Interviewer: The target is mouse Lithostathine-2: QVAEEDFPLAEKDLPSAKINCPEGANAYGSYCYYLIEDRLTWGEADLFCQNMNAGHLVSILSQAESNFVASLVKESGTTASNVWTGLHDPKSNRRWHWSSGSLFLFKSWATGAPSTANRGYCVSLTSNTAYKKWKDENCEAQYSFVCKFRA

The starting minibinder is: SKAELKKEIQEFFFPQFAELKKVRKRSELKRIMKRFIRFMKKIMKNKRLRRNKRVRSLYKKAKKAKNAKELRRLMVKLLVALIKVLQQ

Computed backbone of the complex, before any changes:
Amino acid sequence: QVAEEDFPLAEKDLPSAKINCPEGANAYGSYCYYLIEDRLTWGEADLFCQNMNAGHLVSILSQAESNFVASLVKESGTTASNVWTGLHDPKSNRRWHWSSGSLFLFKSWATGAPSTANRGYCVSLTSNTAYKKWKDENCEAQYSFVCKFRA
Amino acid sequence: SKAELKKEIQEFFFPQFAELKKVRKRSELKRIMKRFIRFMKKIMKNKRLRRNKRVRSLYKKAKKAKNAKELRRLMVKLLVALIKVLQQ
Repeated sequence: QVAEEDFPLAEKDLPSAKINCPEGANAYGSYCYYLIEDRLTWGEADLFCQNMNAGHLVSILSQAESNFVASLVKESGTTASNVWTGLHDPKSNRRWHWSSGSLFLFKSWATGAPSTANRGYCVSLTSNTAYKKWKDENCEAQYSFVCKFRA
Repeated sequence: SKAELKKEIQEFFFPQFAELKKVRKRSELKRIMKRFIRFMKKIMKNKRLRRNKRVRSLYKKAKKAKNAKELRRLMVKLLVALIKVLQQ
């Protein structure tokens, strides 16, 4: 087995423990992540997150980041059935965008999502997938949310 | 300026969210409420904030909050409303 310092550059090799995140936020990679358990619509939640440095609703750009965000939500002890991400379809044309402007490449749709019959235009993590999979939702629904921002 | 006021609002609100999660006694809530009201009176001298119906409604409800969870919920909404007014 390779020693930890010999690992290729991966999520655990990033200096996440060295960045200073405010109290209540968790560091991963070069960002801070903050779960807000209080419920807002998608647009309100993203605006809330914008109060943080370069902050937006969480973008999830890799499987490793997805696992981290899911663990963050699960370990909070929340009973939330849905948690907003920053993914949305602003033109209602099934072209998905992160509110942060990050490139949309990584996908983790739950079975049956995005819906063809009951289309949602904003995207949440669901408790029934341990917050690992995505479902399109009505953007006016009020859910807990995760902000992603720089320290 | 609007940028300075926005920064002042952010710097006040976020520490209160952290404190509200830790409240265990009514006296702690009262101290947080007193600080909140003092801060809001200060920023409501700004005409755009004072005249906004949503801001006034949320502030009125927040002053009547009975527990830390209710105050936090209303302050989360109030922060959004304040920033919306200042962005216009």

Designer: All structures and outcomes here are computed, with each interface assessed in a model rather than measured.

Interviewer: What does Gln87→Leu do in the binder's helix 5?

Designer: It is predicted to be strongly deleterious. Both side chains only graze target Leu47, so the contacts don't explain the drop.

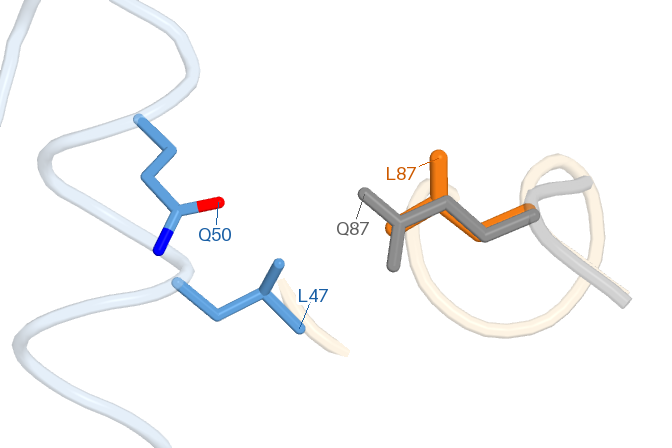
Gln87→Leu near target Leu47 and Gln50, with the old side chain gray, the new one orange and target residues blue. Only one of the repeated predictions is pictured each time, with dashes for its possible hydrogen bonds; the description keeps to bonds found in a majority of the models.

Interviewer: What about Arg72→Lys with Val76→Ile, in the same helix?

Designer: This candidate ranks far lower. Both positions keep their target partners, but Lys72 retains only the salt bridge to Asp38, without arginine's packing. Neither change can be blamed alone.

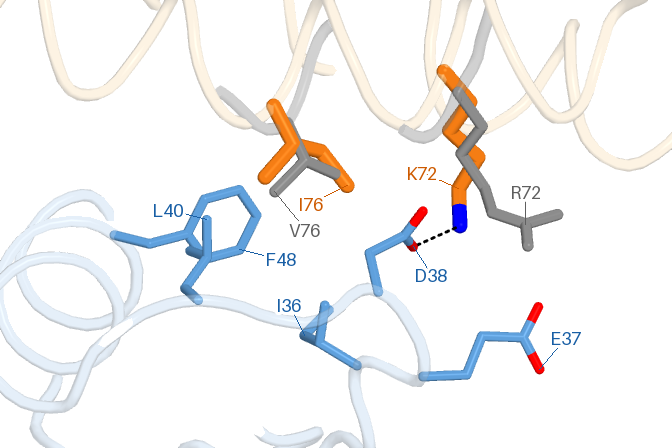
Val76→Ile and Arg72→Lys near target Asp38, Leu40 and Phe48.

Interviewer: And Arg72→His with Ile83→Arg?

Designer: The modelled interface improves, making this the parent for further changes. His72 hydrogen-bonds to target Asp38 in place of the salt bridge. Where Ile83 meets only target Asn51, the longer arginine also reaches Leu47 and Gln50, hydrogen-bonding to the latter's backbone. Either change could be responsible.

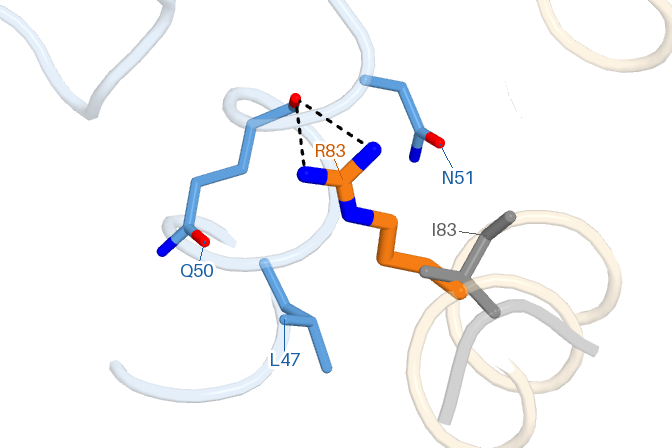
Ile83→Arg beside target Leu47, Gln50 and Asn51.

Interviewer: How does Gln10→Tyr fare in helix 1?

Designer: It ranks slightly higher and is kept. Glutamine merely brushes the target, whereas tyrosine rests against its Asn51 and Met52, perhaps because the ring offers a broader surface.

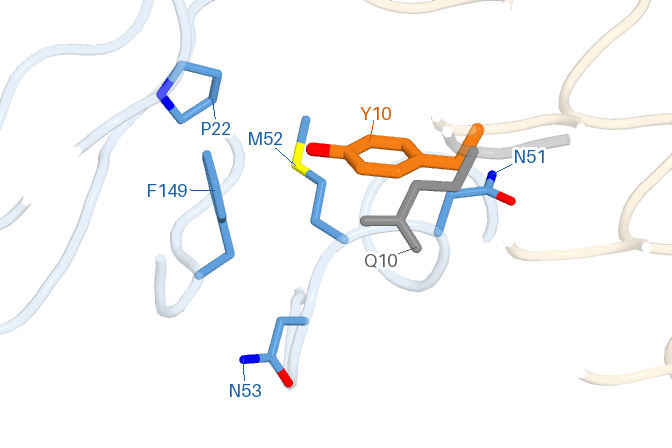
Gln10→Tyr near target Asn51, Met52 and Asn53.

Interviewer: What happens with Tyr10→Arg and Leu79→Phe?

Designer: The modelled interface deteriorates sharply, so the parent stays. Arg10 loses tyrosine's contact with target Met52. In helix 5, Phe79 meets target Phe48 and Asn51 as leucine does, though its bulk may fit less well.

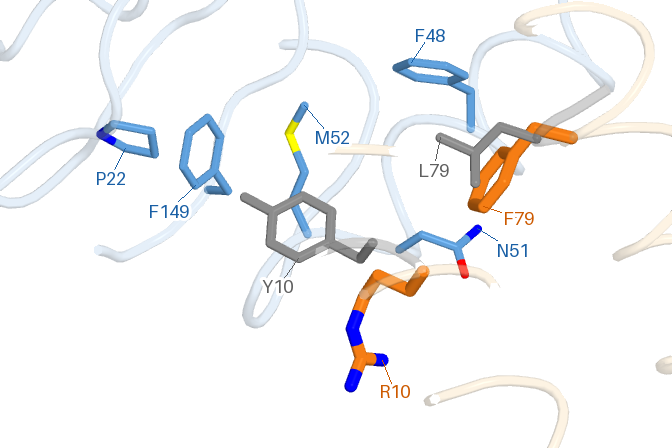
Tyr10→Arg and Leu79→Phe near target Phe48, Asn51 and Met52.

Interviewer: And Tyr10→Arg with Phe17→Leu and Asn67→Thr?

Designer: This candidate slightly outperforms the parent in silico and replaces it. Arg10 keeps target Met52 but not Asn51, Leu17 in helix 1 preserves contact with target Phe48, and loop position 67 has no lasting partner before or after. Arg10 is tolerable here, which casts suspicion on Phe79 in the previous candidate.

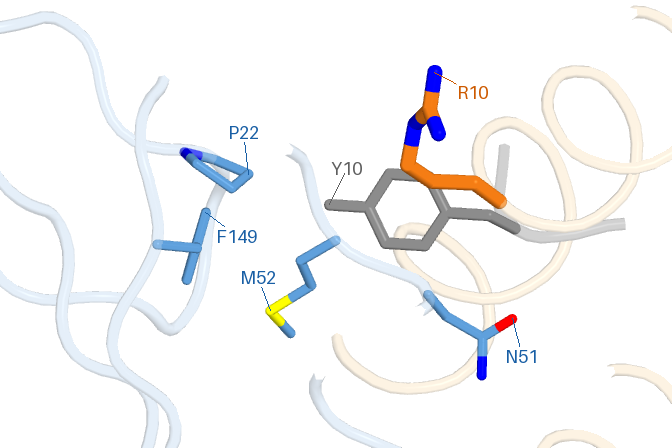
Tyr10→Arg beside target Asn51 and Met52.

Interviewer: What comes of Arg10→Ser, Lys69→Asn and Leu79→His?

Designer: Together they are predicted to be neutral, and aren't kept. Ser10 trades contact with target Met52 for a hydrogen bond to the Asn51 backbone, while Asn69 newly skims target Asp38. His79 stays against target Phe48 and hydrogen-bonds to Asn51, suggesting a polar ring can suit this mixed surface.

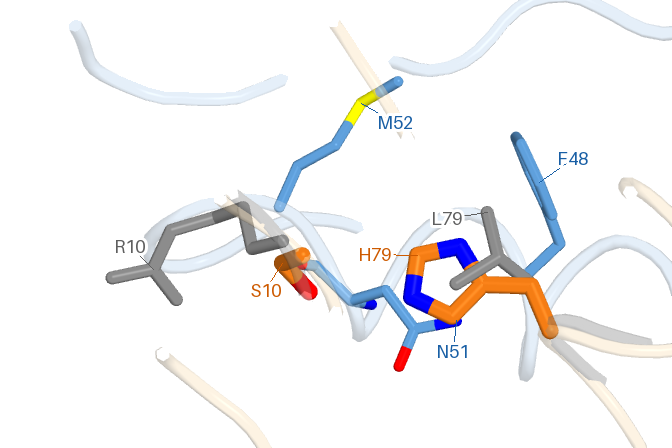
Leu79→His and Arg10→Ser near target Phe48, Asn51 and Met52.

Interviewer: How about Arg48→Lys, His72→Arg and Val76→Leu?

Designer: That set underperforms badly in silico. Binder position 48, in helix 3, makes no stable contact, and Arg72 restores the salt bridge to target Asp38. Leu76 loses valine's contacts with target Ile36 and Leu40, so its shape may suit this hydrophobic patch poorly.

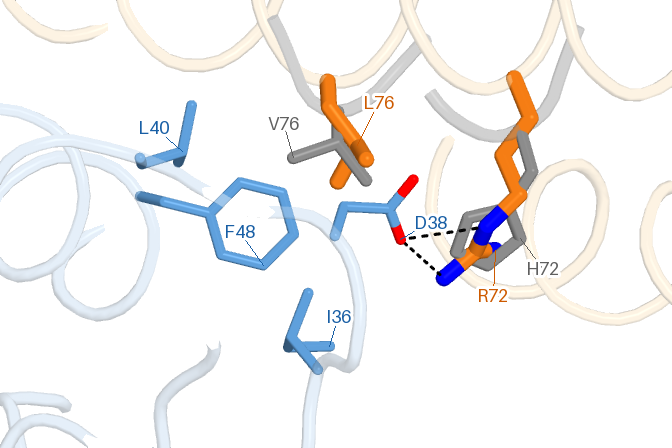
Val76→Leu and His72→Arg near target Ile36, Asp38, Leu40 and Phe48.

Interviewer: What does His72→Ile do alone?

Designer: It ranks about level with the parent, which stays. Isoleucine cannot hydrogen-bond to target Asp38 through its side chain and hardly reaches it, so that bond appears dispensable.

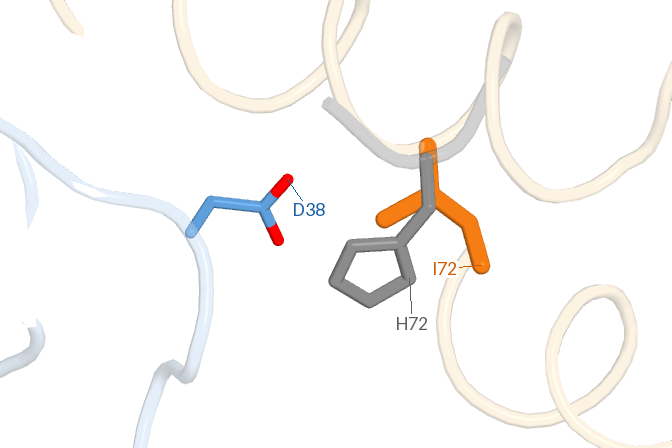
His72→Ile beside target Asp38.

Interviewer: And Arg83→Met?

Designer: It is predicted to be harmless, though no gain, so Arg83 remains. Methionine keeps target Asn51 but gives up Leu47 and Gln50. New contacts between binder Arg10 and target Asn51 may compensate.

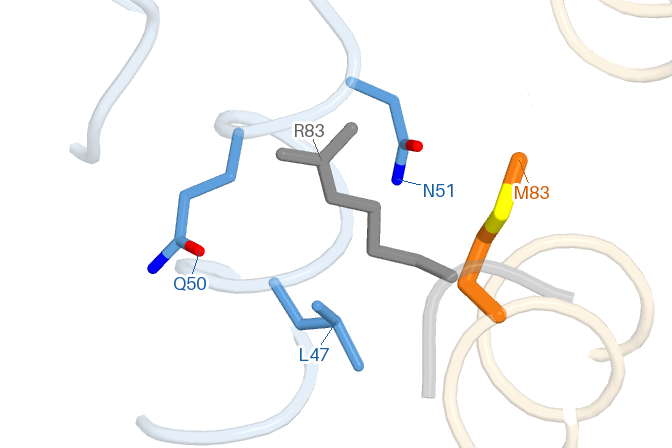
Arg83→Met near target Leu47, Gln50 and Asn51.

Interviewer: In helix 1, what about Pro15→Arg with Lys22→Arg?

Designer: The pair is predicted to be harmful. Position 15 has no lasting partner either way, and Arg22 keeps the salt bridge to target Glu23. The cost may be indirect: binder Phe14 and Leu79 lose contacts with target Asn51, and binder Leu17 with target Phe48.

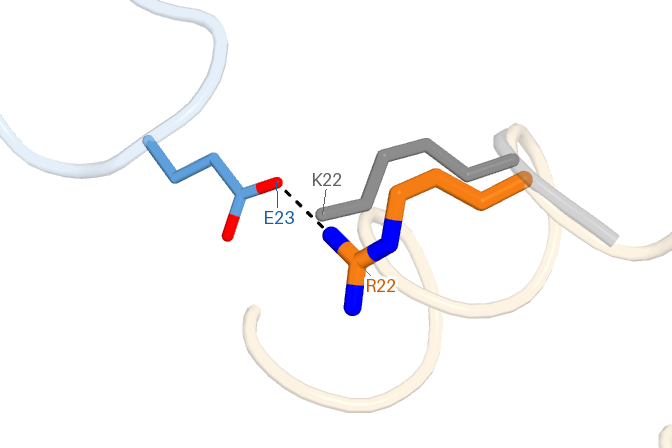
Lys22→Arg beside target Glu23.

Interviewer: And Ala18→Tyr with Arg83→Leu?

Designer: This candidate ranks lower. In helix 1, Tyr18 meets target Pro22 and Tyr34 instead of Glu23, whose salt bridge with binder Lys22 disappears. Leu83 keeps target Leu47 and Asn51 but loses Gln50. Since methionine loses Gln50 harmlessly, the bulky tyrosine may matter more.

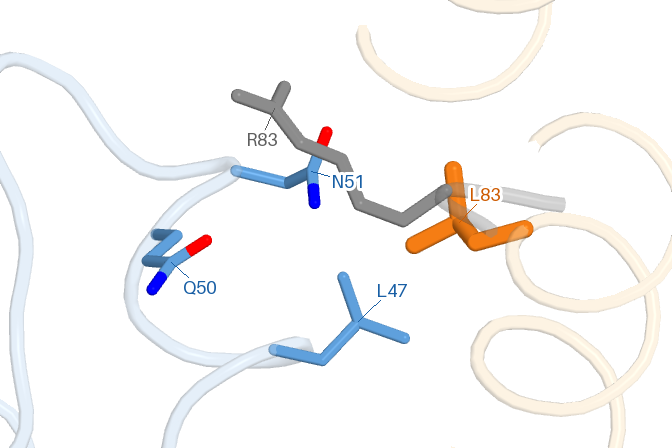
Arg83→Leu near target Leu47, Gln50 and Asn51.

Interviewer: How do Lys22→Arg, His72→Arg and Val76→Ile combine?

Designer: They are predicted to be neutral, leaving the parent in place. The arginines form salt bridges with target Glu23 and Asp38. Ile76 loses target Ile36 and Leu40 just as leucine does, so those losses alone can't explain the leucine candidate's fall. Isoleucine's valine-like branching might help, although it also appears in the far lower-ranked Lys72 candidate.

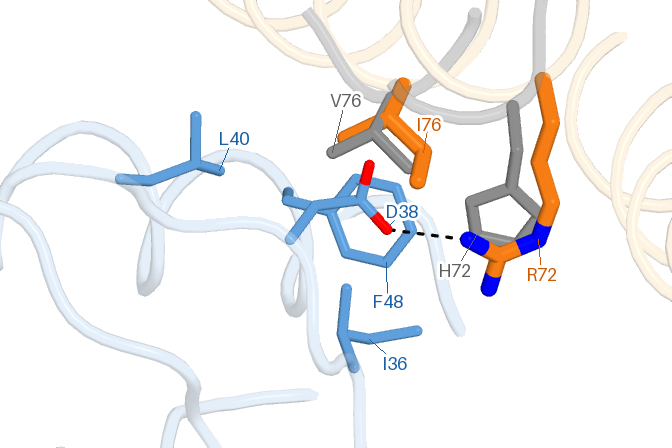
Val76→Ile and His72→Arg near target Ile36, Asp38, Leu40 and Phe48.

Interviewer: What about Ala18→Arg, Lys22→Tyr and Lys77→Phe?

Designer: The modelled interface deteriorates greatly. Arg18 adds a hydrogen bond to the backbone of target Glu23, and Phe77 in helix 5 meets target Leu40 more fully than lysine. Uncharged Tyr22, however, loses the Glu23 salt bridge, a plausible cause that no candidate isolates.

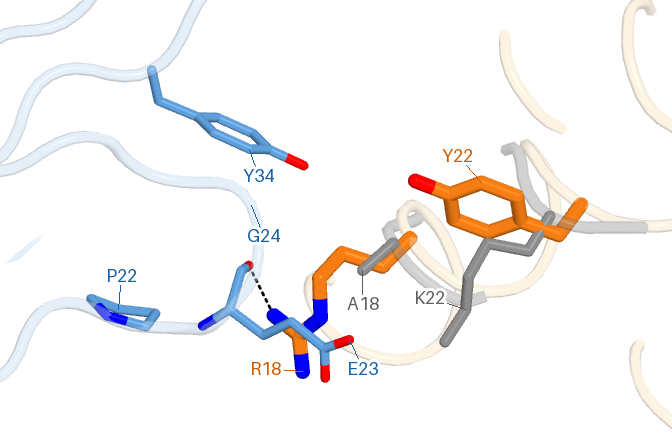
Ala18→Arg and Lys22→Tyr near target Pro22, Glu23 and Tyr34.

Interviewer: Which design is best overall?

Designer: The standing parent, carrying Gln10→Arg, Phe17→Leu, Asn67→Thr, Arg72→His and Ile83→Arg. It ranks far higher than the start, with a confidently predicted interface: SKAELKKEIREFFFPQLAELKKVRKRSELKRIMKRFIRFMKKIMKNKRLRRNKRVRSLYKKAKKAKTAKELHRLMVKLLVALRKVLQQ

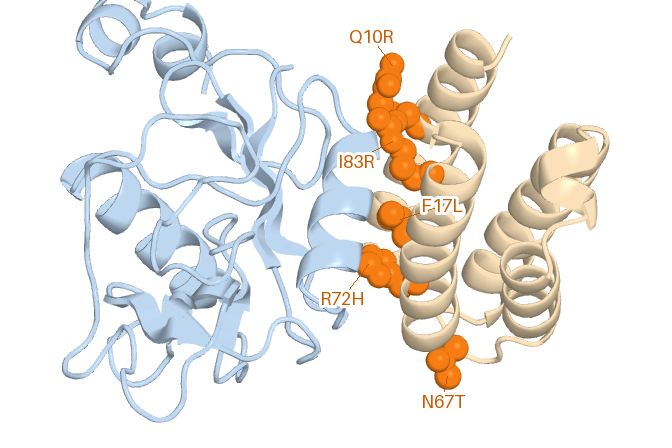
The final complex, with the target pale blue, the binder pale orange and side chains differing from the start as orange spheres.

Interviewer: What does this target want from a binder?

Designer: The predictions favor hydrophobic side chains around target Phe48, supplied by binder Phe14, Leu17, Val76, Leu79 and Val80. At the edges, they favor a small residue at binder position 18 and a positive charge at 22, both facing target Glu23, and a long side chain at 83, arginine or methionine, against target Asn51. Binder positions 10 and 72 accept varied chemistry.

They disfavor leucine at 87 and, less certainly because other changes accompany them, leucine at 76, phenylalanine at 79 and losing the salt bridge to target Glu23.